The target is a bacterial anti-sigma factor antagonist.

Target sequence: MEIISSQFKHCDVVKVVGRLDSSTAPALIDQLNKITDENRYKIVMDFSELTFISSAGLRVLISTLKNCKRYNRGELVLASLAPNILSVFDLAGFTVIFKIYPDVLTAVGAF

Starting binder sequence: MSREEKIRRLLAVLEEFENGPNKLGAEKRLIEVVLDSEARHRHQFDVIKAYDELSPEEFAIVMKHQAKKTKRIIAELRAQ

Co-folded model of the target and the binder:
């Protein structure tokens, strides 16, 4: 798994390459905490190269979403989900709690 | 499983979502029907492990959505 983080004027874009599972989820939460510890709460997850997500990954996203939304500080949104990744969110019913965009530029533009 | 059996199982699932105490069990059974019980390996129920990270409010929103989805799938199956 590779994580590529870019800070923009109005949000951060965090790209995840490869698998997000119990062995790799700790690296992601560490990166997201670095962002939120600097009081930045507007985050776009770029999933264009995400190939797999487990419950461990879903838990990181839910936890970070809650942190970002506290006090109306921001939000964690998702972008560029492949059909197999989107089906995981749909199966769980999580499409109602995450905003999901077709691409990163659309997601960034919504902040 | 047959279309009629799917409908029968989904009606029971819907009753549990709407009126029952075991919404996680209902979600598990919904997954079984959607994936036609020939699960994509054992982790078909892995998503269930993430539900305890939801706040009570988030959990309620998700479960209400899954109940609506169940109704829609029943309606679609009946229309075939």
């Amino acid at each position: 798994m590779e994580i590529i983080s870019s800070q923009f004027k109005h949000c951060d874009v965090v790209k995840v390459v490869g698998r997000l599972d119990s062995s790799t989820a700790p690296a992601l939460i560490d990166q997201l905490n670095k962002i939120t510890d600097e009081n930045r709460y507007k985050i776009v997850m770029d999933f264009s190269e995400l190939t797999f997500i487990s419950s461990a990954g879903l838990r990181v996203l839910i936890s970070t979403l809650k942190n970002c939304k506290r006090y109306n500080r921001g939000e964690l949104v998702l972008a560029s989900l492949a059909p197999n990744i989107l089906s995981v969110f749909d199966l769980a019913g999580f499409t109602v709690i995450f905003k999901i965009y077709p691409d990163v530029l659309t997601a960034v533009g919504a902040f | 499983m047959s279309r009629e059996e799917k409908i029968r199982r989904l009606l029971a699932v819907l009753e549990e979502f709407e009126n029952g105490p075991n919404k996680l069990g209902a979600e598990k059974r919904l997954i079984e029907v959607v994936l036609d019980s020939e699960a994509r390996h054992r982790h078909q129920f892995d998503v269930i492990k993430a539900y305890d990270e939801l706040s009570p409010e988030e959990f309620a929103i998700v479960m209400k959505h899954q109940a609506k989805k169940t109704k829609r799938i029943i309606a679609e199956l009946r229309a075939q």

All structures and binding effects described here are computed, and none has been measured.

Q: With the starting binder as the baseline, what happens when Leu35Val, Asp46Ser, Ala50Ile and Lys69Ser are made together?

A: Predicted affinity decreases sharply. In the baseline, binder Asp46 and Ala50 on helix 3 meet target Ser55, the former through hydrogen bonds, while the alanine also nestles against target Leu58 and Phe94. Binder Lys69 hydrogen-bonds to the backbone of target Asp90, and binder Leu35 grazes target Leu91. The mutant cannot be placed reliably on the target, and no single substitution can be blamed. The baseline stays.

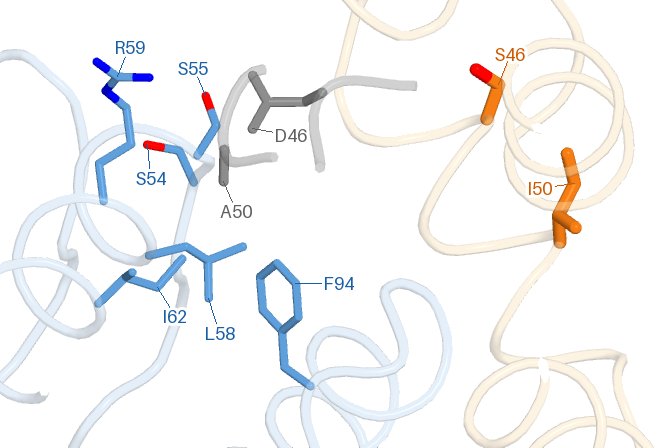
Ala50Ile and Asp46Ser, overlaid on the baseline pose, with old side chains gray, new ones orange and target residues, including Ser55, Leu58 and Phe94, blue. Only one of the repeated predictions is pictured each time, with dashes for its possible hydrogen bonds; some don't hold up in repeat predictions, and the text doesn't count them.

Q: What does Ser55Tyr do in the binder loop between helices 3 and 4?

A: It is predicted to impair binding and is not kept. The serine only brushes target Lys66, whereas the tyrosine rests against it, and binder Lys69 gains a salt bridge to target Asp90. However, neighboring binder Leu54 loses contact with target Phe94. Accommodating the ring may disturb hydrophobic packing that is worth more than these gains.

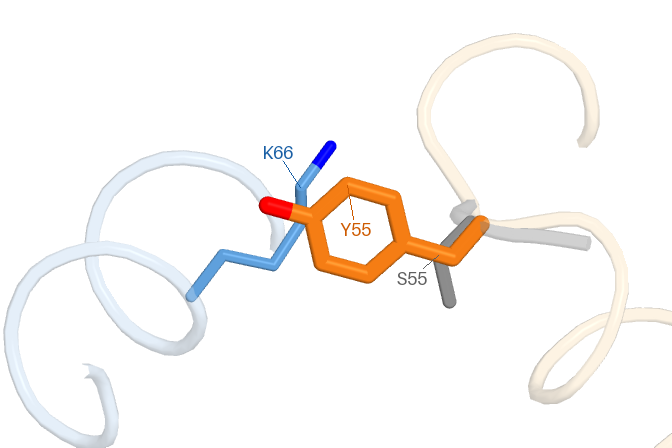
Binder substitution Ser55Tyr beside target Lys66.

Q: How does Lys49Arg, on the binder's third helix, compare with the baseline?

A: Computed binding is essentially unchanged, so lysine stays. Either residue hydrogen-bonds to target Arg59 through its own backbone, which probably explains why exchanging one long, positive side chain for another matters little.

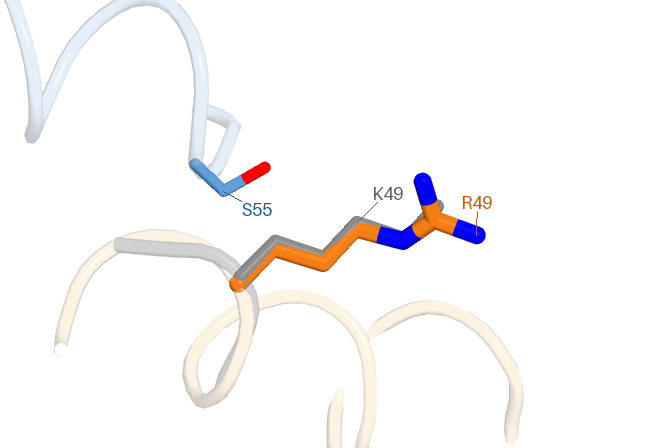
Lys49Arg shown with target Ser55.

Q: What comes of combining Glu27Tyr, Gln44Ile, Val47Leu and Glu58Ser in the binder?

A: Computed binding goes down, and the mutant is set aside. Binder Tyr27 turns a marginal contact into backbone hydrogen bonds with target Leu91 and Ala92, and binder Ile44 settles against target Val88 and Leu91. Binder Leu47 keeps target Leu58 and trades Ala92 for Ile53, Ser54 and Val88. Meanwhile, binder Ser58 gives up the glutamate's contact with target Lys66, and binder Ala50 and Tyr51 lose their packing against target Phe94 and Ala92, respectively. These losses may outweigh the new contacts, though the substitutions cannot be judged separately.

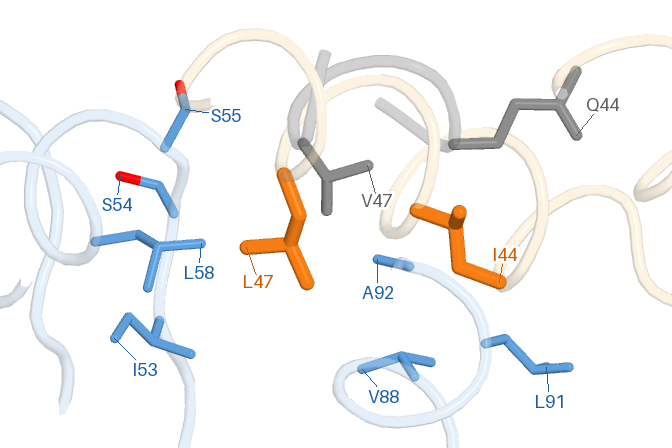
Val47Leu and Gln44Ile among target residues including Ile53, Leu58, Val88 and Leu91.

Q: What is the effect of Val62Ala on the binder's fourth helix?

A: This substitution is predicted to impair binding severely, so valine stays. Its branched side chain fits against target Gly93, Phe94 and Ile97, whereas alanine hardly reaches Gly93 and Ile97 and misses Phe94. Nearby, binder Gln66 also slips off target Gly93. Removing two methyl groups probably leaves this hydrophobic patch poorly filled.

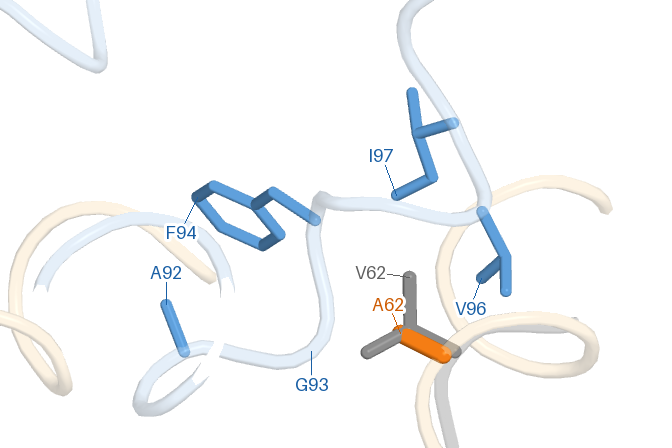
Val62Ala with target Gly93, Phe94, Val96 and Ile97.

Q: And Gln66Met, one turn further along the same helix?

A: Predicted affinity decreases greatly, and the baseline is kept. Binder Gln66 hydrogen-bonds to the backbone of target Leu91 and lies against target Gly93. Methionine, which lacks the amide, does neither and touches target Ala92 instead. Other contacts shift too, with binder Asp46 losing its bond to the backbone of target Ser55. The glutamine's hydrogen bond may help align the binder in a way that nonpolar contact cannot.

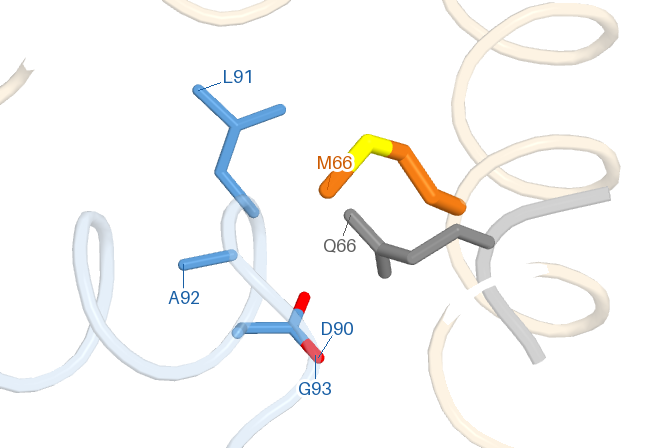
Gln66Met beside the target stretch from Asp90 to Gly93.

Q: How does the binder respond to Ala50Asp on helix 3?

A: Computed binding goes down steeply, so alanine remains. Aspartate gains a hydrogen bond to target Ser55 and a salt bridge to target Arg59, but abandons the alanine's contacts with target Leu58 and Phe94. Binder Asp46 also loses its hydrogen bonds to target Ser55. A charged group is costly to strip of water, and beside this hydrophobic surface its new partners probably do not repay that cost.

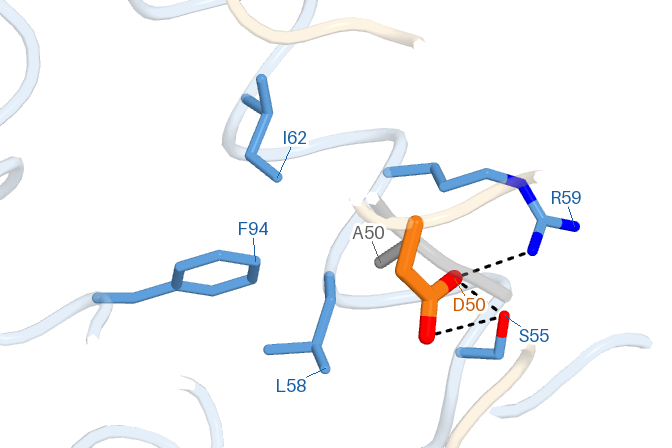
Ala50Asp with target Ser55, Leu58, Arg59 and Phe94.

Q: What about Ala50Val at the same position?

A: It is predicted to impair binding, though less than aspartate, and is not adopted. Valine retains contact with target Leu58 and Phe94 but exchanges target Ser55 for Arg59. Binder Asp46 loses its hydrogen bonds to target Ser55, and binder Asp52 its salt bridge to target Arg59. The site appears tight enough that even a modestly larger nonpolar group displaces the polar contacts around it.

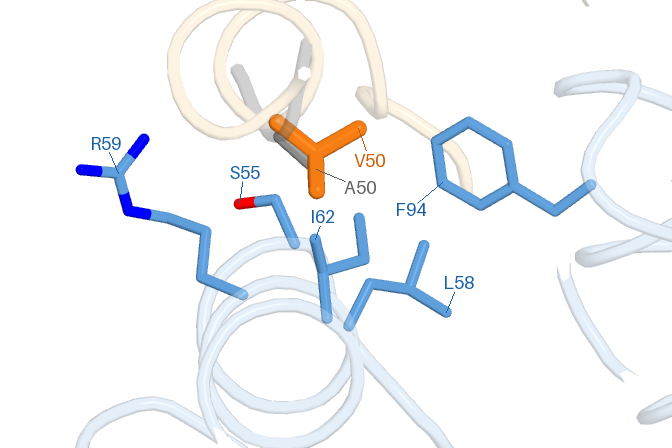
Ala50Val amid target Ser55, Leu58, Arg59, Ile62 and Phe94.

Q: What follows from Leu54Arg, in the binder loop after helix 3?

A: Predicted affinity decreases by a wide margin, and leucine stays. Binder Leu54 lies against target Ile62 and Phe94, both hydrophobic. The mutant yields no dependable bound structure, so its contacts are unknown, but a charged side chain is plausibly a poor match for that surface.

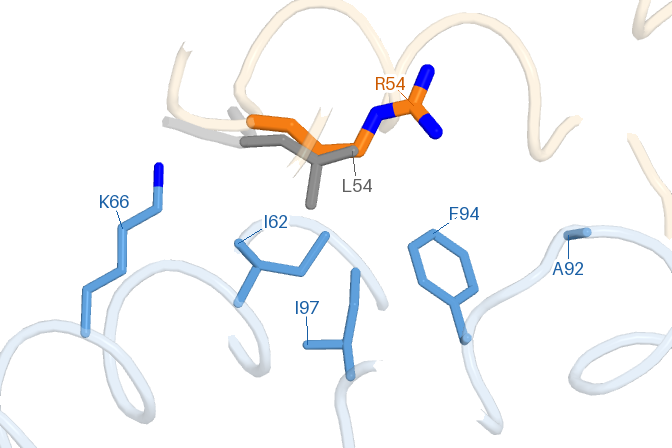
Leu54Arg with target residues including Ile62, Lys66 and Phe94.

Q: How does a binder carrying Tyr51Trp, Leu54Trp, His65Phe and Gln66Asn fare?

A: Its computed binding goes down drastically, and none of the substitutions is kept. In the baseline, binder Tyr51 hydrogen-bonds to the backbone of target Ala92 and, like binder Leu54, contacts target Phe94. Binder His65 covers target Gly93 and Val96, and binder Gln66 bonds to the backbone of target Leu91. Larger rings and a shorter amide could spoil this fit, but the mutant's placement is too uncertain to show how.

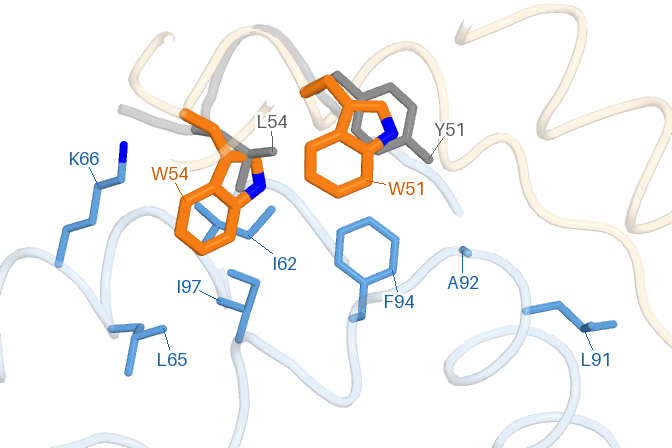
Leu54Trp and Tyr51Trp with target residues including Ile62, Ala92 and Phe94.

Q: What does Gln44Phe do on the binder's third helix?

A: It is predicted to improve binding, and this mutant becomes the baseline. Glutamine only skims target Leu91, whereas the phenyl ring lies across target Ser87, Val88 and Leu91. Binder His43 also gains a hydrogen bond to the backbone of target Ile53. Some contacts lapse, including that of binder Ala50 with target Phe94, but covering the hydrophobic valine and leucine seems to more than compensate.

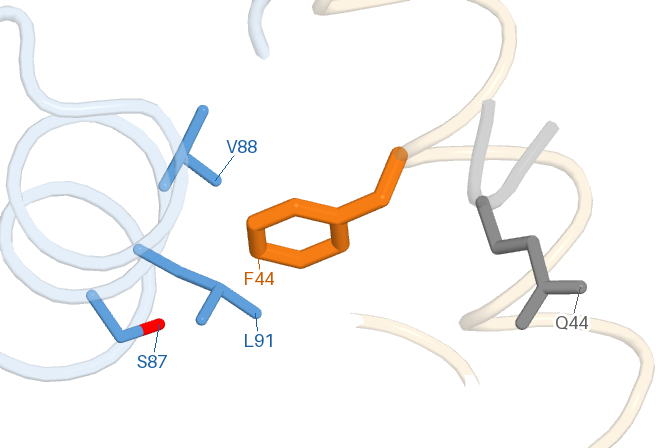
Gln44Phe beside target Ser87, Val88 and Leu91.

Q: With Phe44 in the binder, what is the effect of Lys49Gln?

A: Predicted affinity holds about level, and the baseline does not change. The hydrogen bond from this residue's backbone to target Arg59 persists, suggesting that the lysine's positive charge contributes little here.

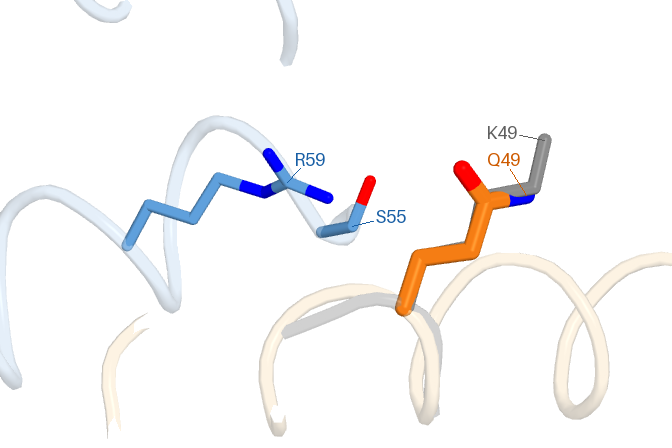
Lys49Gln with target Ser55 and Arg59.

Q: What happens when binder helix 3 takes His41Arg, Phe44Met, Val47Ala and Lys49Gln at once?

A: Predicted affinity increases, and all four substitutions enter the baseline. Binder Met44 contacts target Val88, Leu91 and Ala92, leaving Ser87. Binder Ala47 only grazes target Leu58 and Val88, where valine sat closely. Binder position 41 still has no lasting contact, and Gln49 keeps its backbone bond to target Arg59. Elsewhere, binder Ile48 reaches target Ala92 and binder Ala50 regains target Phe94, while binder Ile31 and Val34 leave target Leu91. A flexible methionine and a smaller alanine may let the helix seat better, but the gain can only be assigned to the set.

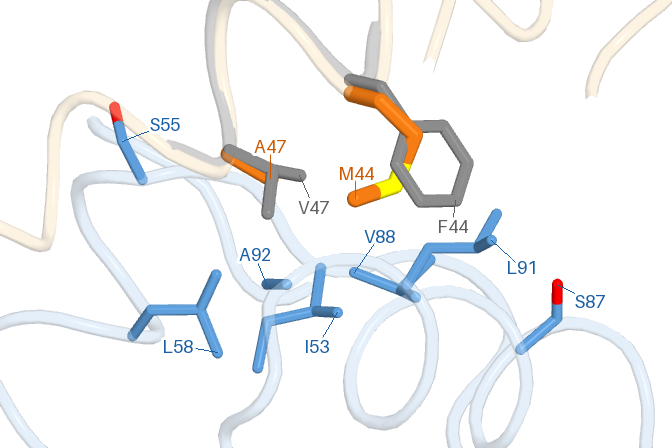
Phe44Met and Val47Ala with target residues including Leu58, Val88, Leu91 and Ala92.

Q: How do Met44Arg, Ala50Arg, Asp52Glu and Glu58Leu together affect this binder?

A: They are predicted to impair binding heavily and are discarded. No trustworthy bound arrangement emerges. The arginines replace binder Met44, which faces target Val88 and Leu91, and binder Ala50, which faces target Leu58 and Phe94. Binder Asp52 and Glu58 form salt bridges in the baseline with target Arg59 and Lys66, respectively. Bulky charges at hydrophobic sites are a likely cause, in line with the other position 50 mutants, though their share is not isolated.

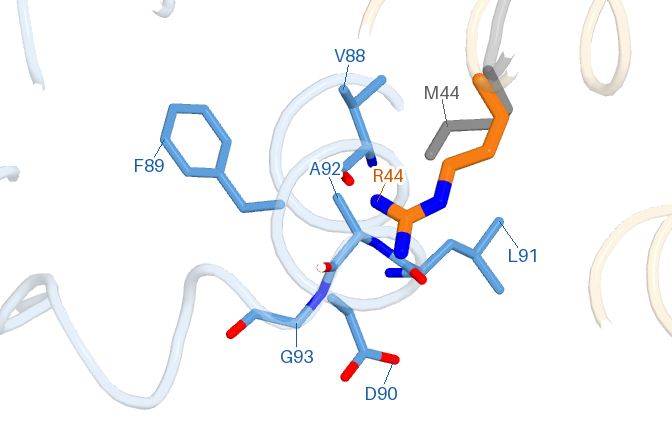
Met44Arg, overlaid on the baseline pose, with the target stretch from Val88 to Gly93.

Q: What does Glu58Asp do on binder helix 4?

A: Computed binding stays about the same, and glutamate is retained. The shorter aspartate loses both packing and salt bridge with target Lys66 and touches target Ile97 instead. Binder Glu53 picks up a salt bridge to that lysine, which may make up the difference.

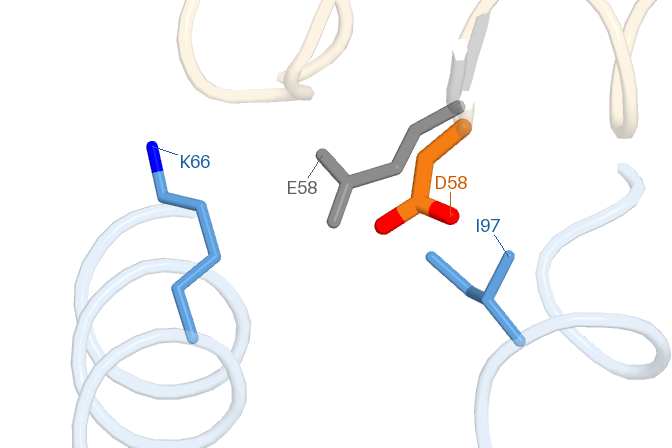
Glu58Asp with target Lys66 and Ile97.

Q: And if Glu58Asp comes with Leu35Phe, Gln49Phe and Leu54Phe in the binder?

A: Predicted affinity decreases, so the baseline stands. Binder Phe35 still contacts target Leu91, binder Phe49 keeps the backbone bond to target Arg59, and binder Asp58 again trades target Lys66 for Ile97. Binder Phe54 extends beyond target Ile62 to Phe94 and Ile97. However, binder Ile48, Ala50 and Gln66 lose their packing against target Ala92, Phe94 and Gly93, respectively. The added rings may collectively unsettle the fit.

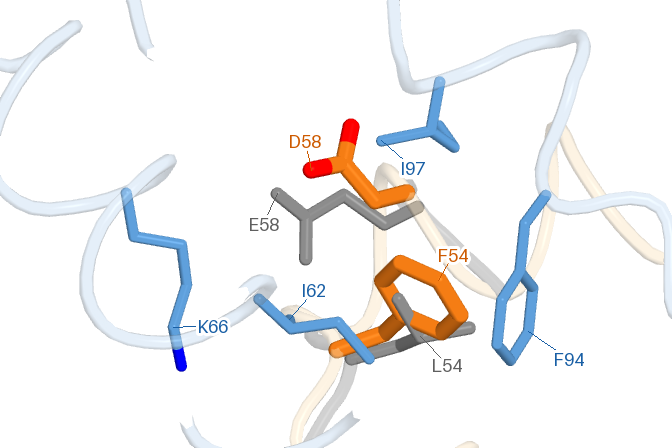
Leu54Phe and Glu58Asp with target Ile62, Lys66, Phe94 and Ile97.

Q: How does Leu54Tyr alone perform in the binder loop?

A: Computed binding goes down, and leucine is kept. In this baseline it contacts only target Ile62, while tyrosine also reaches target Phe94 and Ile97. Yet binder Ala50, Glu53 and Ile61 come away from target Phe94, Ser63 and Val96, respectively. The rigid ring appears to make its contacts at its neighbors' expense.

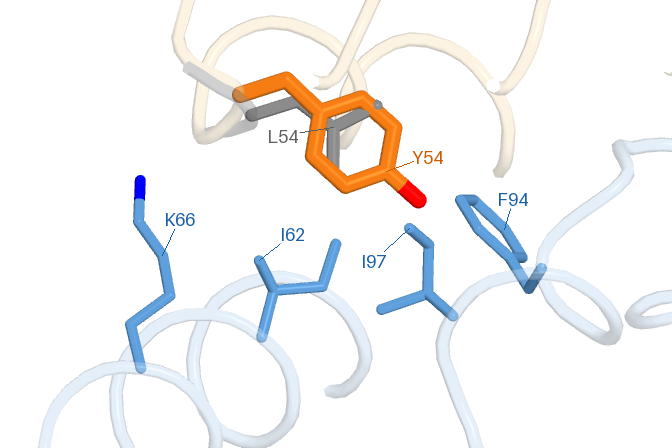
Leu54Tyr beside target Ile62, Lys66, Phe94 and Ile97.

Q: What is the result of the binder substitutions Asp46Asn, Gln49Arg, Leu54Asp and Val62Lys?

A: The combination is predicted to impair binding greatly and is dropped. In the baseline, binder Asp46 and Gln49 hydrogen-bond to target Ser55 and Arg59, respectively, binder Leu54 meets target Ile62, and binder Val62 meets target Gly93 and Val96. The mutant has no reliable position on the target. Charges at the nonpolar positions 54 and 62 are plausible causes, since both proved sensitive to single substitutions.

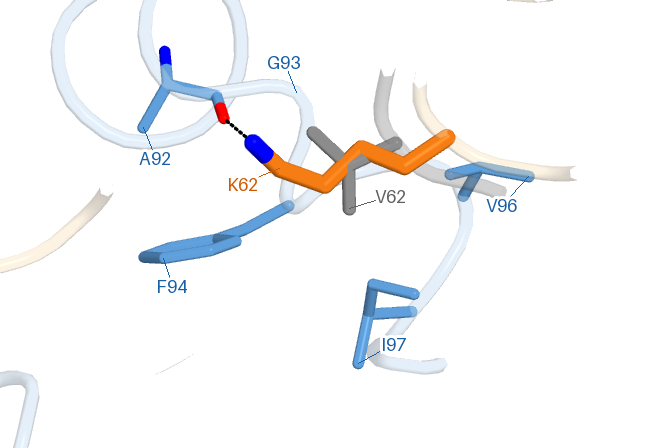
Val62Lys with target residues including Gly93, Phe94 and Val96.

Q: What does Leu54Met do in the binder loop?

A: It leaves predicted affinity roughly unchanged, and the baseline remains. Methionine keeps target Ile62 and adds Phe94 and Ile97. In exchange, binder Ala50 leaves target Phe94, binder Gln66 leaves target Gly93, and binder Glu58 loses its salt bridge to target Lys66. Tyrosine reaches the same target residues, so those contacts do not explain the difference. A flexible nonpolar chain near leucine's size may simply be easier to accommodate.

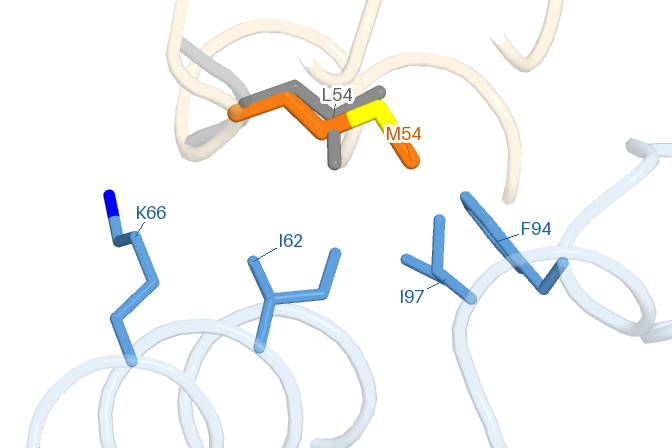
Leu54Met with target Ile62, Lys66, Phe94 and Ile97.

The best design overall carries His41Arg, Gln44Met, Val47Ala and Lys49Gln relative to the start, with position 44 passing through phenylalanine on the way. Its predicted binding is far stronger than that of the starting binder, and its interface is modelled with confidence.

Final binder sequence: MSREEKIRRLLAVLEEFENGPNKLGAEKRLIEVVLDSEARRRHMFDAIQAYDELSPEEFAIVMKHQAKKTKRIIAELRAQ

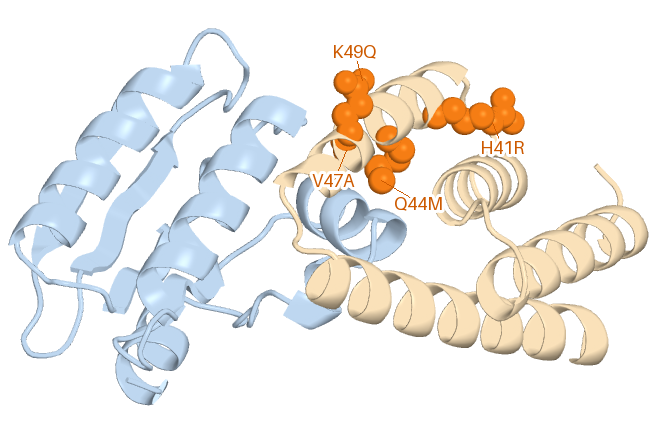
The final complex, with the target pale blue, the binder pale orange and the side chains that differ from the start as orange spheres.

For this target, the predictions favor a binder whose third and fourth helices, with the loop between them, cover hydrophobic surface with closely sized side chains. At binder position 44, they favor a sizable nonpolar residue over target Val88 and Leu91. Phenylalanine helps on its own and methionine belongs to the best combination, alongside a small Ala47, although isoleucine appears in a mutant that fares worse. Among the residues tried, binder position 50 does best as alanine against target Leu58 and Phe94, position 54 as leucine or methionine against target Ile62, and position 62 as valine beside target Gly93.

Around that core, the favored designs keep hydrogen bonds from binder Asp46, Tyr51 and Gln66 to the target backbone at Ser55, Ala92 and Leu91, though only Gln66 is tested alone. They also present acidic side chains to target Arg59 and Lys66. Binder position 49, which acts through its backbone, accepts lysine, arginine or glutamine. The predictions argue against charges on the hydrophobic patches, extra bulk at binder position 50, aromatic rings at 54 or 55, a smaller residue at 62 and loss of the amide at 66. They also favor judging each substitution by the whole interface, since a side chain can gain contacts while its neighbors lose theirs.